The target was a TIR domain-containing protein from Rotaria, and the sequence shown may be one domain of it.
Target sequence: MLQQQQQKHVMLSYEWQVQKLVLSIYDYLVEKQVPVWMDIKAGIPSDNLYEGIAEAVENSSCFVCFMTPDYQESDFCKQELQYAKQCNIPIIPLKLEENWSPTSWLGNEL
Starting design, a 63-residue minibinder: QKYKFEFDLSENLKKFSELIEEYWEERYGGGKASEEVEEFIDAYDKFLDKLIEKIREIRAENQ

Here is the predicted structure of the unmutated complex.
Amino acid sequence: MLQQQQQKHVMLSYEWQVQKLVLSIYDYLVEKQVPVWMDIKAGIPSDNLYEGIAEAVENSSCFVCFMTPDYQESDFCKQELQYAKQCNIPIIPLKLEENWSPTSWLGNEL
Amino acid sequence: QKYKFEFDLSENLKKFSELIEEYWEERYGGGKASEEVEEFIDAYDKFLDKLIEKIREIRAENQ
């Protein structure tokens, strides 16, 4: 790499069960030439996942979280969102479940 | 302050997994969607337009 003139990306943070929806948004952002990061597109090895995710968060201009009950129950998603907040990354919450609102750690973070 | 629930897809999520492949075919693969999927596409595209507008606003503010 000669040099890093990459713009910071929009990070998509999600629990895997809504991955198809996330992919549709990923493709849309790519179509609109918005830099976007999604874990399955980054090619991160499974045993290096924490390091890859931390770097993705640090290089984010915007963090989009896909809120479901499963997202709220995921320790992985919790660590991602909490790190994004620690890094002062702006967060866009997307609510994906009818008759549900985030509670616990997720409700307190947003 | 924190953003809360500006973007709510919950009403359409139940049909999403059934319709997303036709959505991709119509949008990216050159196929034609059914009438039911066309209504979903219109609603979803409007959501996407609002989402990208917000993303661009945030990214511009962080320059």
The binding labels were derived from interface scores on predicted structures, so every pose, contact and outcome below was computed rather than measured.

The first design carried Tyr44→Arg + Asn62→Trp, both in the binder's second helix. Its predicted affinity was essentially unchanged, and the starting design remained the parent. In the parent, binder Tyr44 lay against target Leu21 and hydrogen-bonded to target Ser24, while binder Asn62 made only marginal contact with target Ser61 and Pro90. Arg44 kept the hydrogen bond to Ser24 but lost Leu21, and Trp62 rested on Pro90. The new nonpolar contact at Pro90 may have offset the one lost at Leu21, though the two mutations were not separated.

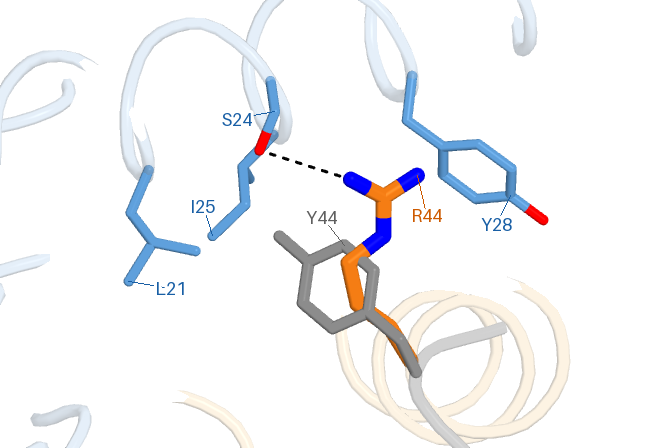
Close-up of Tyr44→Arg, with the old side chain in gray, the new one in orange and target residues Leu21, Ser24, Ile25 and Tyr28 in blue. Each close-up shows one of several predicted models, with close polar atoms joined by dashes; only those that persist from model to model count as bonds in the text.

The next design had a single mutation, Arg59→Asn, near the end of helix 2. It scored level with the parent and was not carried forward. The side chain of binder Arg59 had hydrogen-bonded to the backbone of target Lys8 and to target Ser61, and had also touched target Pro35. Asn59 retained only the hydrogen bond to Ser61. Nearby, binder Ile55 gained contact with target Cys62, while binder Leu9, far along the chain, lost target Leu21. Asparagine is shorter than arginine but still polar, which probably explains why one hydrogen bond survived; the lost contacts seem to have counted for little in the prediction.

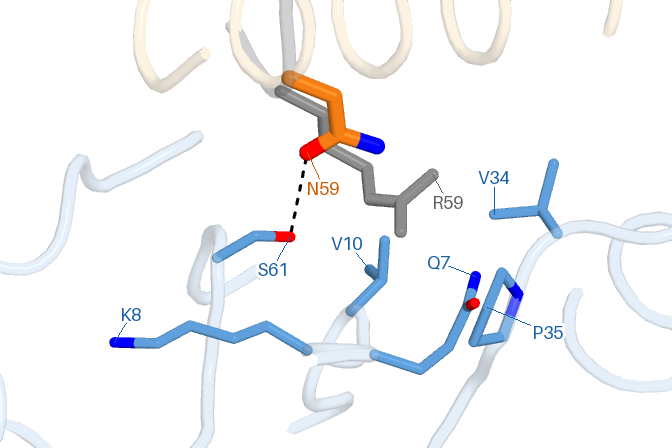
Close-up of Arg59→Asn, with target residues Gln7, Lys8, Val10, Val34, Pro35 and Ser61 drawn.

Phe5→Thr + Leu51→Gly + Asn62→Thr came next, one mutation in the N-terminal loop and two in helix 2. Predicted binding was far weaker, and the parent was kept. Before the change, binder Phe5 touched target Met67, Lys95 and Pro102, binder Leu51 touched target Ile25, and Asn62 sat at the margin. The prediction placed the new design too uncertainly for its contacts to be read. Glycine has no side chain with which to replace leucine's nonpolar contact, which may have contributed, but the three mutations came together and none can be singled out.

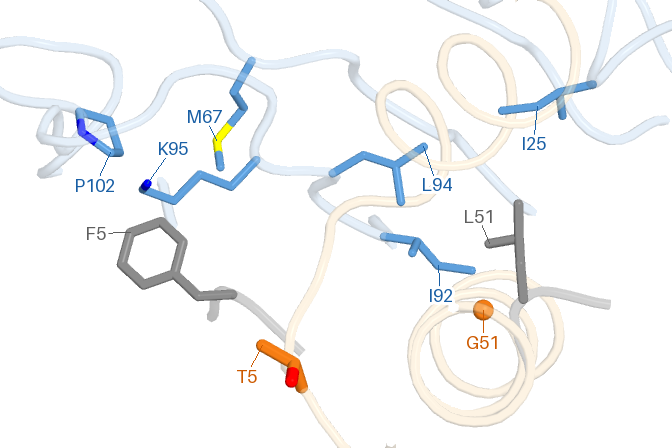
Close-up of Phe5→Thr and Leu51→Gly, with the variant laid onto the earlier design's pose and target residues Ile25, Met67, Ile92, Leu94, Lys95 and Pro102 drawn.

The following design tested Asp8→Glu in the N-terminal loop. Predicted affinity barely moved, so the parent stayed in place. Binder Asp8 had formed a salt bridge with target Lys95; Glu8, although it carries the same charge, made no lasting contact with the target. Binder Phe5 also lost target Met67, Lys95 and Pro102. In exchange, binder Tyr3 reached target Leu110, binder Leu51 reached target Leu94, and binder Glu21 formed a salt bridge with target Lys20. This new pairing of opposite charges may have compensated for the one that was lost.

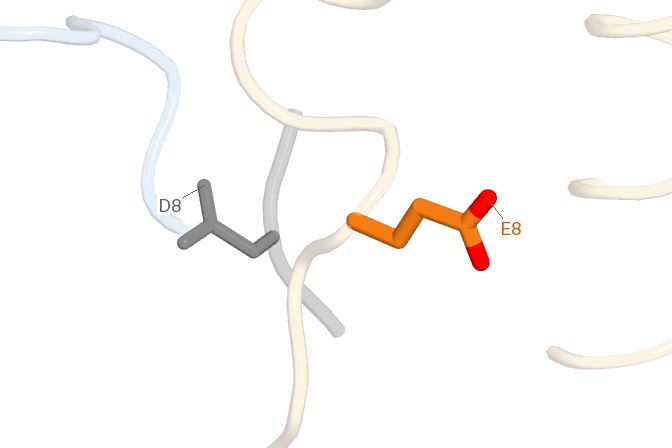
Close-up of Asp8→Glu, with the old binder laid onto the new pose and no target residue close enough to be drawn.

Ile20→Glu, in the first helix, was then tried alone. Predicted affinity rose by a large margin, and this design became the new parent. Binder Ile20 had made only slight contact with target Ser24. Glu20 instead lay against target Lys20 and formed a salt bridge with it. Around it, binder Tyr23 gained contact with target Ser24 and binder Asp45 with target Tyr28. Binder Leu9 exchanged target Leu21 for Leu94, while binder Lys54 lost Ile92 and binder Ile55 lost Leu29. The likeliest reason for the gain is charge: a negative side chain suits a spot beside a lysine better than a nonpolar one that was hardly used.

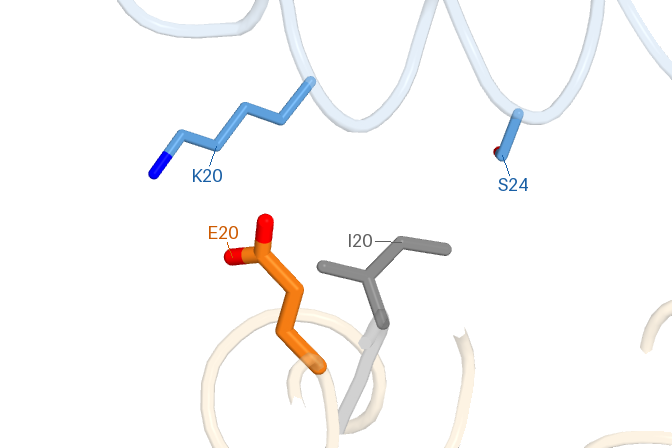
Close-up of Ile20→Glu, with target residues Lys20 and Ser24 drawn.

On this parent, Lys2→Glu + Tyr3→Lys + Tyr23→Trp changed two residues of the N-terminal loop and one of helix 1. The design scored far below the parent and was dropped. Neither Lys2 nor Tyr3 had held a steady contact. Glu2 came marginally close to target Ser101, and Lys3 to target Ser101 and Leu110. Trp23 stayed against target Ser24, as Tyr23 had, but binder Phe16 and Trp24 both lost that serine, and Trp24 moved onto target Lys20. These modest shifts do not explain so large a drop, and the three mutations cannot be told apart.

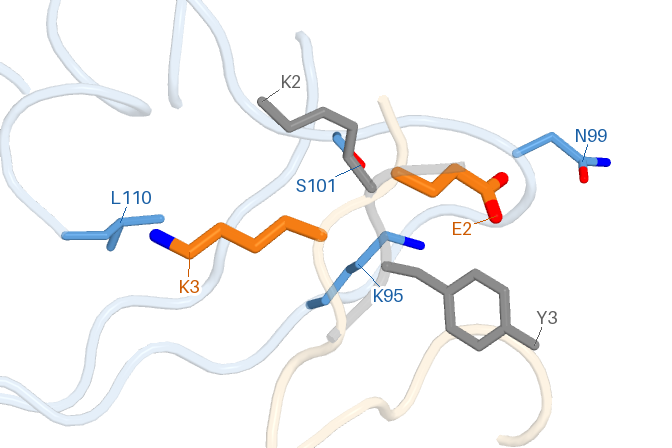
Close-up of Tyr3→Lys and Lys2→Glu, with target residues Lys95, Asn99, Ser101 and Leu110 drawn.

Ile52→Val was a small change in the middle of helix 2. Predicted binding was neither stronger nor weaker to any meaningful degree, and the parent was retained. Binder Ile52 had touched target Tyr28, Leu29 and Lys32; Val52 kept the tyrosine and the lysine. Leu29 was picked up by binder Ile55, and binder Asp49 exchanged its contact with Tyr28 for a salt bridge with Lys32. Binder Arg59 lost its contact with target Ser61. Valine is also nonpolar and only slightly smaller than isoleucine, which fits the flat result.

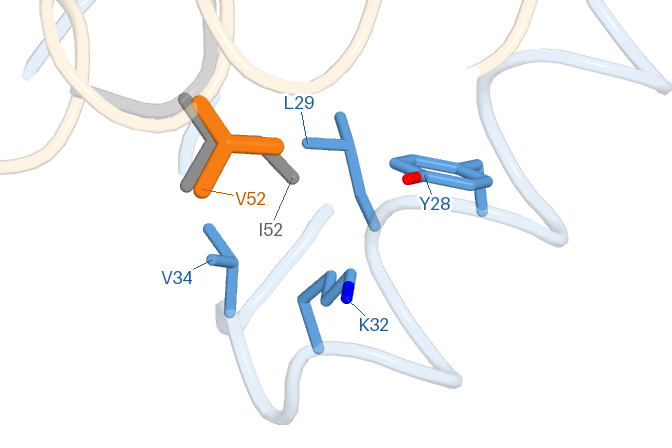
Close-up of Ile52→Val, with target residues Tyr28, Leu29, Lys32 and Val34 drawn.

Tyr3→Val + Leu13→Ala paired a mutation in the N-terminal loop with one in helix 1. Predicted affinity increased clearly, and the design became the parent. Tyr3 had made no steady contact, whereas Val3 settled against target Pro102 and Leu110. Leu13 had lain against target Leu21 and Leu96, and Ala13 only grazed them. There were other losses: binder Asp8 gave up its salt bridge with target Lys95, binder Leu9 its contact with Leu94, and binder Tyr44 its contact with Leu21. The new nonpolar contact from Val3 may have helped, but the pair was never split, so the credit stays shared.

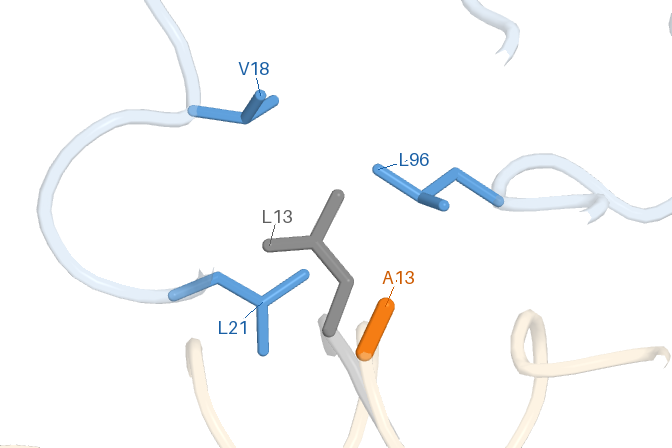
Close-up of Leu13→Ala, with target residues Val18, Leu21 and Leu96 drawn.

Tyr23→Gln + Arg27→Ser altered two helix 1 residues. Predicted affinity fell steeply, and the parent was kept. Tyr23 had rested on target Ser24, and Arg27 had made slight contact with target Tyr28 and Glu31; neither replacement held a steady contact. Binder Trp24 also lost target Leu23 and Ser24, and binder Phe5 lost Pro93. This happened even though the Asp8 salt bridge with Lys95 returned, Tyr44 regained Leu21 and Ile55 regained Leu29. Loss of the aromatic ring at position 23 is a plausible cause, but Arg27→Ser was changed at the same time.

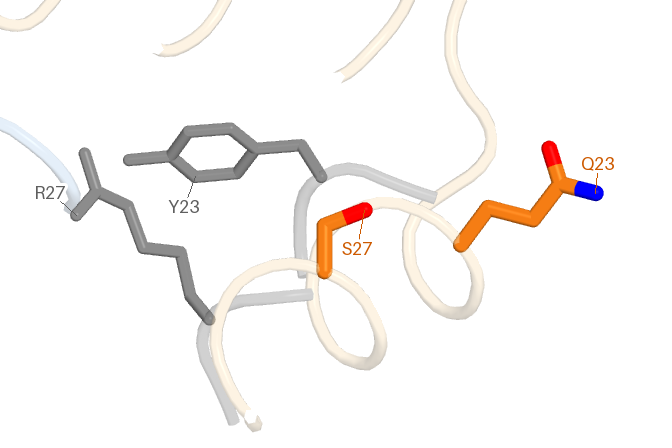
Close-up of Tyr23→Gln and Arg27→Ser, with the old binder laid onto the new pose and no target residue close enough to be drawn.

Lys2→Asn + Phe7→Leu returned to the N-terminal loop. The design scored about even with the parent and was not adopted. Lys2 had only a marginal contact with target Ser101, and Asn2 had none. Phe7 had touched target Ile92 and Leu94; Leu7 kept Leu94, along with the backbone-to-backbone hydrogen bond to target Lys95. Binder Leu9 gained target Phe66, Ile52 gained Val34 and Ile55 gained Cys62, while Leu51 lost Ile92 and Ile58 lost Cys62. So little contact was lost at position 2 that a flat outcome is unsurprising.

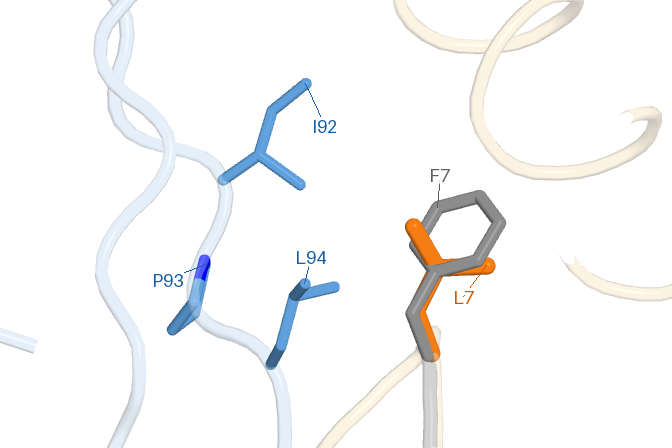
Close-up of Phe7→Leu, with target residues Ile92, Pro93 and Leu94 drawn.

Phe7→Leu was also made by itself. Again the predicted affinity was unchanged, and the parent stood. Leu7 once more lost target Ile92 but kept Leu94 and the backbone hydrogen bond to Lys95. The same gains appeared at Leu9 and Ile52, and the same losses at Leu51 and Ile58. Leucine supplies a nonpolar side chain without the ring, which suggests that position 7 needs nonpolar character more than aromaticity.

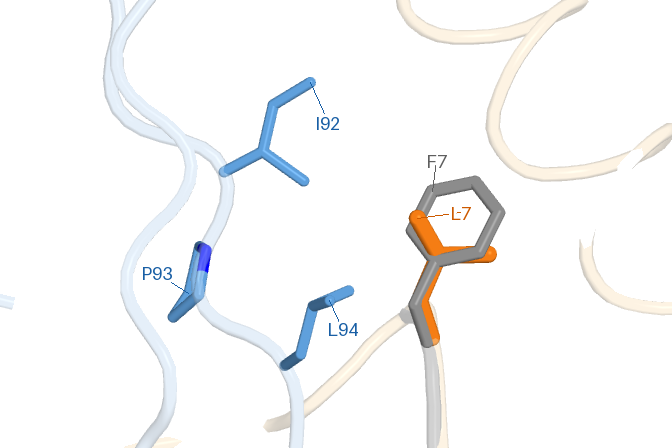
Close-up of Phe7→Leu as a single mutation, with target residues Ile92, Pro93 and Leu94 drawn.

Lys2→Leu + Leu9→Arg + Asp49→Gln spanned the N-terminal loop, the start of helix 1 and helix 2. Predicted binding was much weaker, and the design was discarded. The binder's pose shifted. Leu2 gained target Pro93, but Arg9 lost both the backbone hydrogen bond to target Lys95 and the contact with Leu96 that Leu9 had made. Gln49 only grazed target Tyr28, to which Asp49 had hydrogen-bonded. Phe5 lost Met67, Pro93 and Lys95, while Tyr44 gained Leu21, and Phe47 and Leu51 gained Ile25. Putting a positive charge where a nonpolar side chain had met Leu96 may have done harm, but the three mutations cannot be separated.

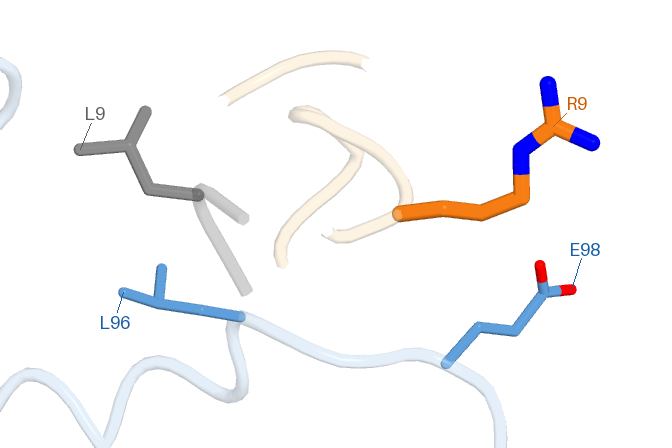
Close-up of Leu9→Arg, with the old binder laid onto the new pose and target residues Leu96 and Glu98 drawn.

A milder mutation at the same position, Leu9→Val, was made alone. Predicted affinity decreased plainly, and the parent remained. Val9 kept the backbone hydrogen bond to target Lys95 but touched Leu94 instead of Leu96. Binder Phe5 lost Pro93, and Asp8 lost its contact with Lys95. Those neighboring losses may have played a part, but the contacts do not fully account for the fall.

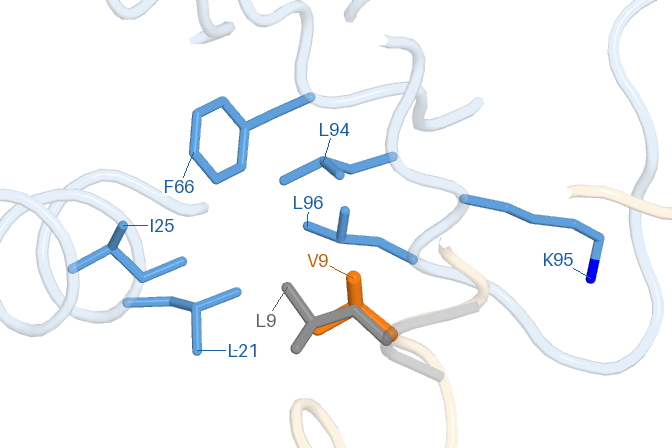
Close-up of Leu9→Val, with target residues Leu21, Ile25, Phe66, Leu94, Lys95 and Leu96 drawn.

Phe5→Lys + Glu6→Gln + Phe7→Leu rewrote three consecutive residues of the N-terminal loop. The design scored clearly above the parent and replaced it. Phe5 had touched target Met67, Pro93, Leu94, Lys95 and Pro102, and Lys5 kept only a marginal contact with Pro93. Gln6, however, lay against Pro93, which Glu6 had not. Leu7 held Ile92 and Leu94, and its backbone hydrogen-bonded to both Pro93 and Lys95. The backbones of binder Lys2 and Lys4 each gained a hydrogen bond with target Ile91, and Lys2 also touched Asn88. These added backbone hydrogen bonds may have outweighed the lost phenylalanine contacts. Phe7→Leu had been neutral alone, so the gain probably came from the other two mutations or from the combination.

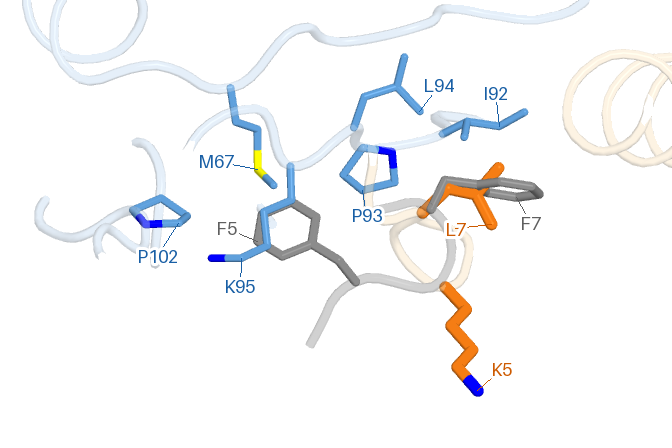
Close-up of Phe7→Leu and Phe5→Lys, with target residues Met67, Ile92, Pro93, Leu94, Lys95 and Pro102 drawn.

Trp24→Tyr, in helix 1, was tested on the new parent. Predicted affinity held steady, and the mutation was not carried forward. Trp24 had touched target Leu23 and Ser24, and Tyr24 kept only the serine. Binder Arg27 gained target Tyr28, while binder Tyr28 lost its hydrogen bond to target Asp27 and binder Asp49 lost a contact with target Tyr28. Tyrosine is still aromatic, which may be why the smaller ring was tolerated.

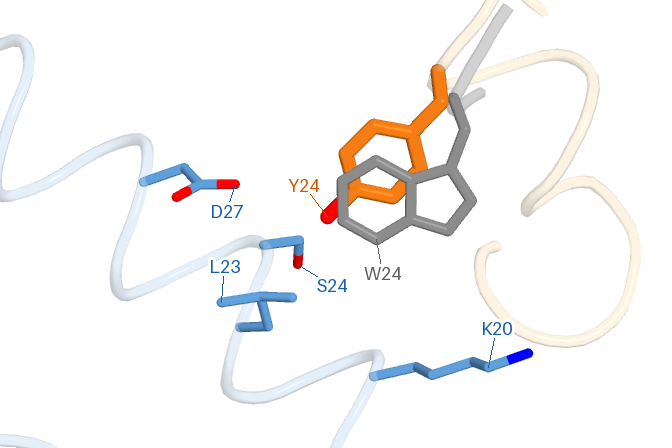
Close-up of Trp24→Tyr, with target residues Lys20, Leu23, Ser24 and Asp27 drawn.

Leu7→Phe + Leu9→Ala restored the original residue at position 7 and shortened position 9. There was no real change in predicted affinity, and the parent was kept. Phe7 made the same contacts as Leu7, with target Ile92 and Leu94, and the same backbone hydrogen bonds. Ala9 kept its backbone hydrogen bond to Lys95 but lost Leu96. Ala13 now touched Leu96, which may have covered that loss. Val3 also gained Ile91 and Gln6 gained Lys95, while Lys54 lost Ile92.

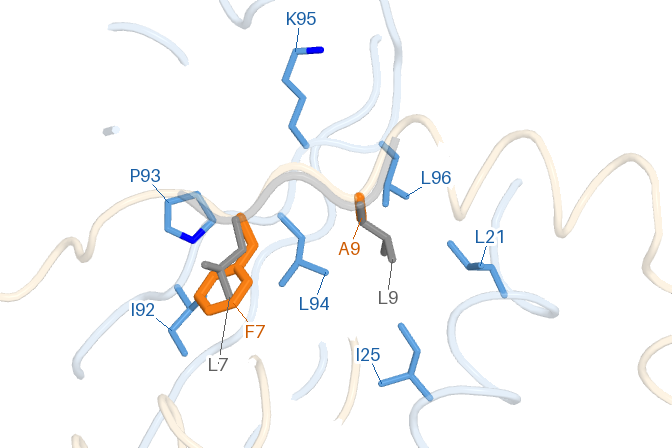
Close-up of Leu7→Phe and Leu9→Ala, with target residues Leu21, Ile25, Ile92, Pro93, Leu94, Lys95 and Leu96 drawn.

Tyr23→Asn + Asn62→Ala joined a helix 1 mutation to one near the end of helix 2. Predicted affinity dropped plainly, and the parent was not replaced. Asn23 lost the contact with target Ser24, and Ala62 lost a marginal one with Pro90. Trp24 again lost Leu23 and Ser24, binder Tyr28 lost its hydrogen bond to Asp27, and binder Glu11 came close to the like-charged target Glu98. Ala13 gained Leu96 and Phe47 gained Leu94. Replacing an aromatic ring with a small polar side chain at position 23 is the likelier cause, though the pair was not split.

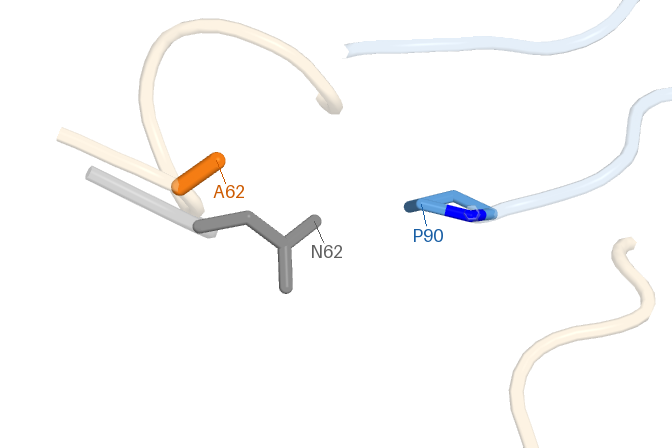
Close-up of Asn62→Ala, with target residue Pro90 drawn.

The best design overall was the one with Phe5→Lys + Glu6→Gln + Phe7→Leu, built on Ile20→Glu and Tyr3→Val + Leu13→Ala. It was predicted to bind far more strongly than the starting design.
Final design: QKVKKQLDLSENAKKFSELEEEYWEERYGGGKASEEVEEFIDAYDKFLDKLIEKIREIRAENQ

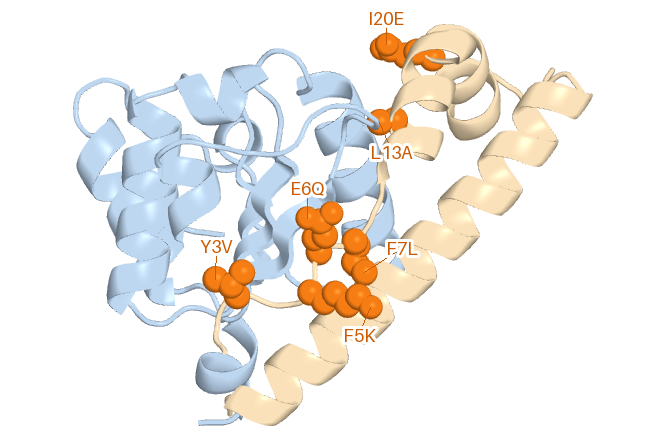
The whole final complex, with the target in pale blue, the binder in pale orange and the side chains that differ from the start as orange spheres.

Taken together, the predictions favored a binder that met this target along three stretches. In helix 1, position 20 called for an acidic side chain facing target Lys20, the clearest single lesson here. Position 24 accepted either tryptophan or tyrosine beside target Ser24. Position 23 seemed to want tyrosine: both designs that replaced it with a polar amide lost predicted affinity, and the one with tryptophan did too, though other mutations were always present.

The N-terminal loop was favored when its backbone hydrogen-bonded along target Ile91, Pro93 and Lys95. Position 7 needed a large nonpolar side chain, leucine or phenylalanine, against Leu94. Position 5 did not have to be phenylalanine, since lysine served there alongside Gln6 and Leu7. Leucine was the safest choice at position 9: valine alone lowered the prediction, arginine appeared in a much weaker triple, and alanine was neutral only alongside Leu7→Phe. Valine at position 3 looked promising, but only as part of a pair.

In helix 2, position 52 suited a branched nonpolar side chain near target Tyr28 and Lys32. Leu51, Ile55 and Ile58 supplied further nonpolar contacts; of these, only Leu51 was varied, in the triple with glycine that lost its reliable pose. Position 59 tolerated a shorter polar residue, and position 44 tolerated arginine when paired with Trp62. The predictions advised against removing the ring at position 23 or placing a positive charge at position 9, with the caution that neither was tested alone.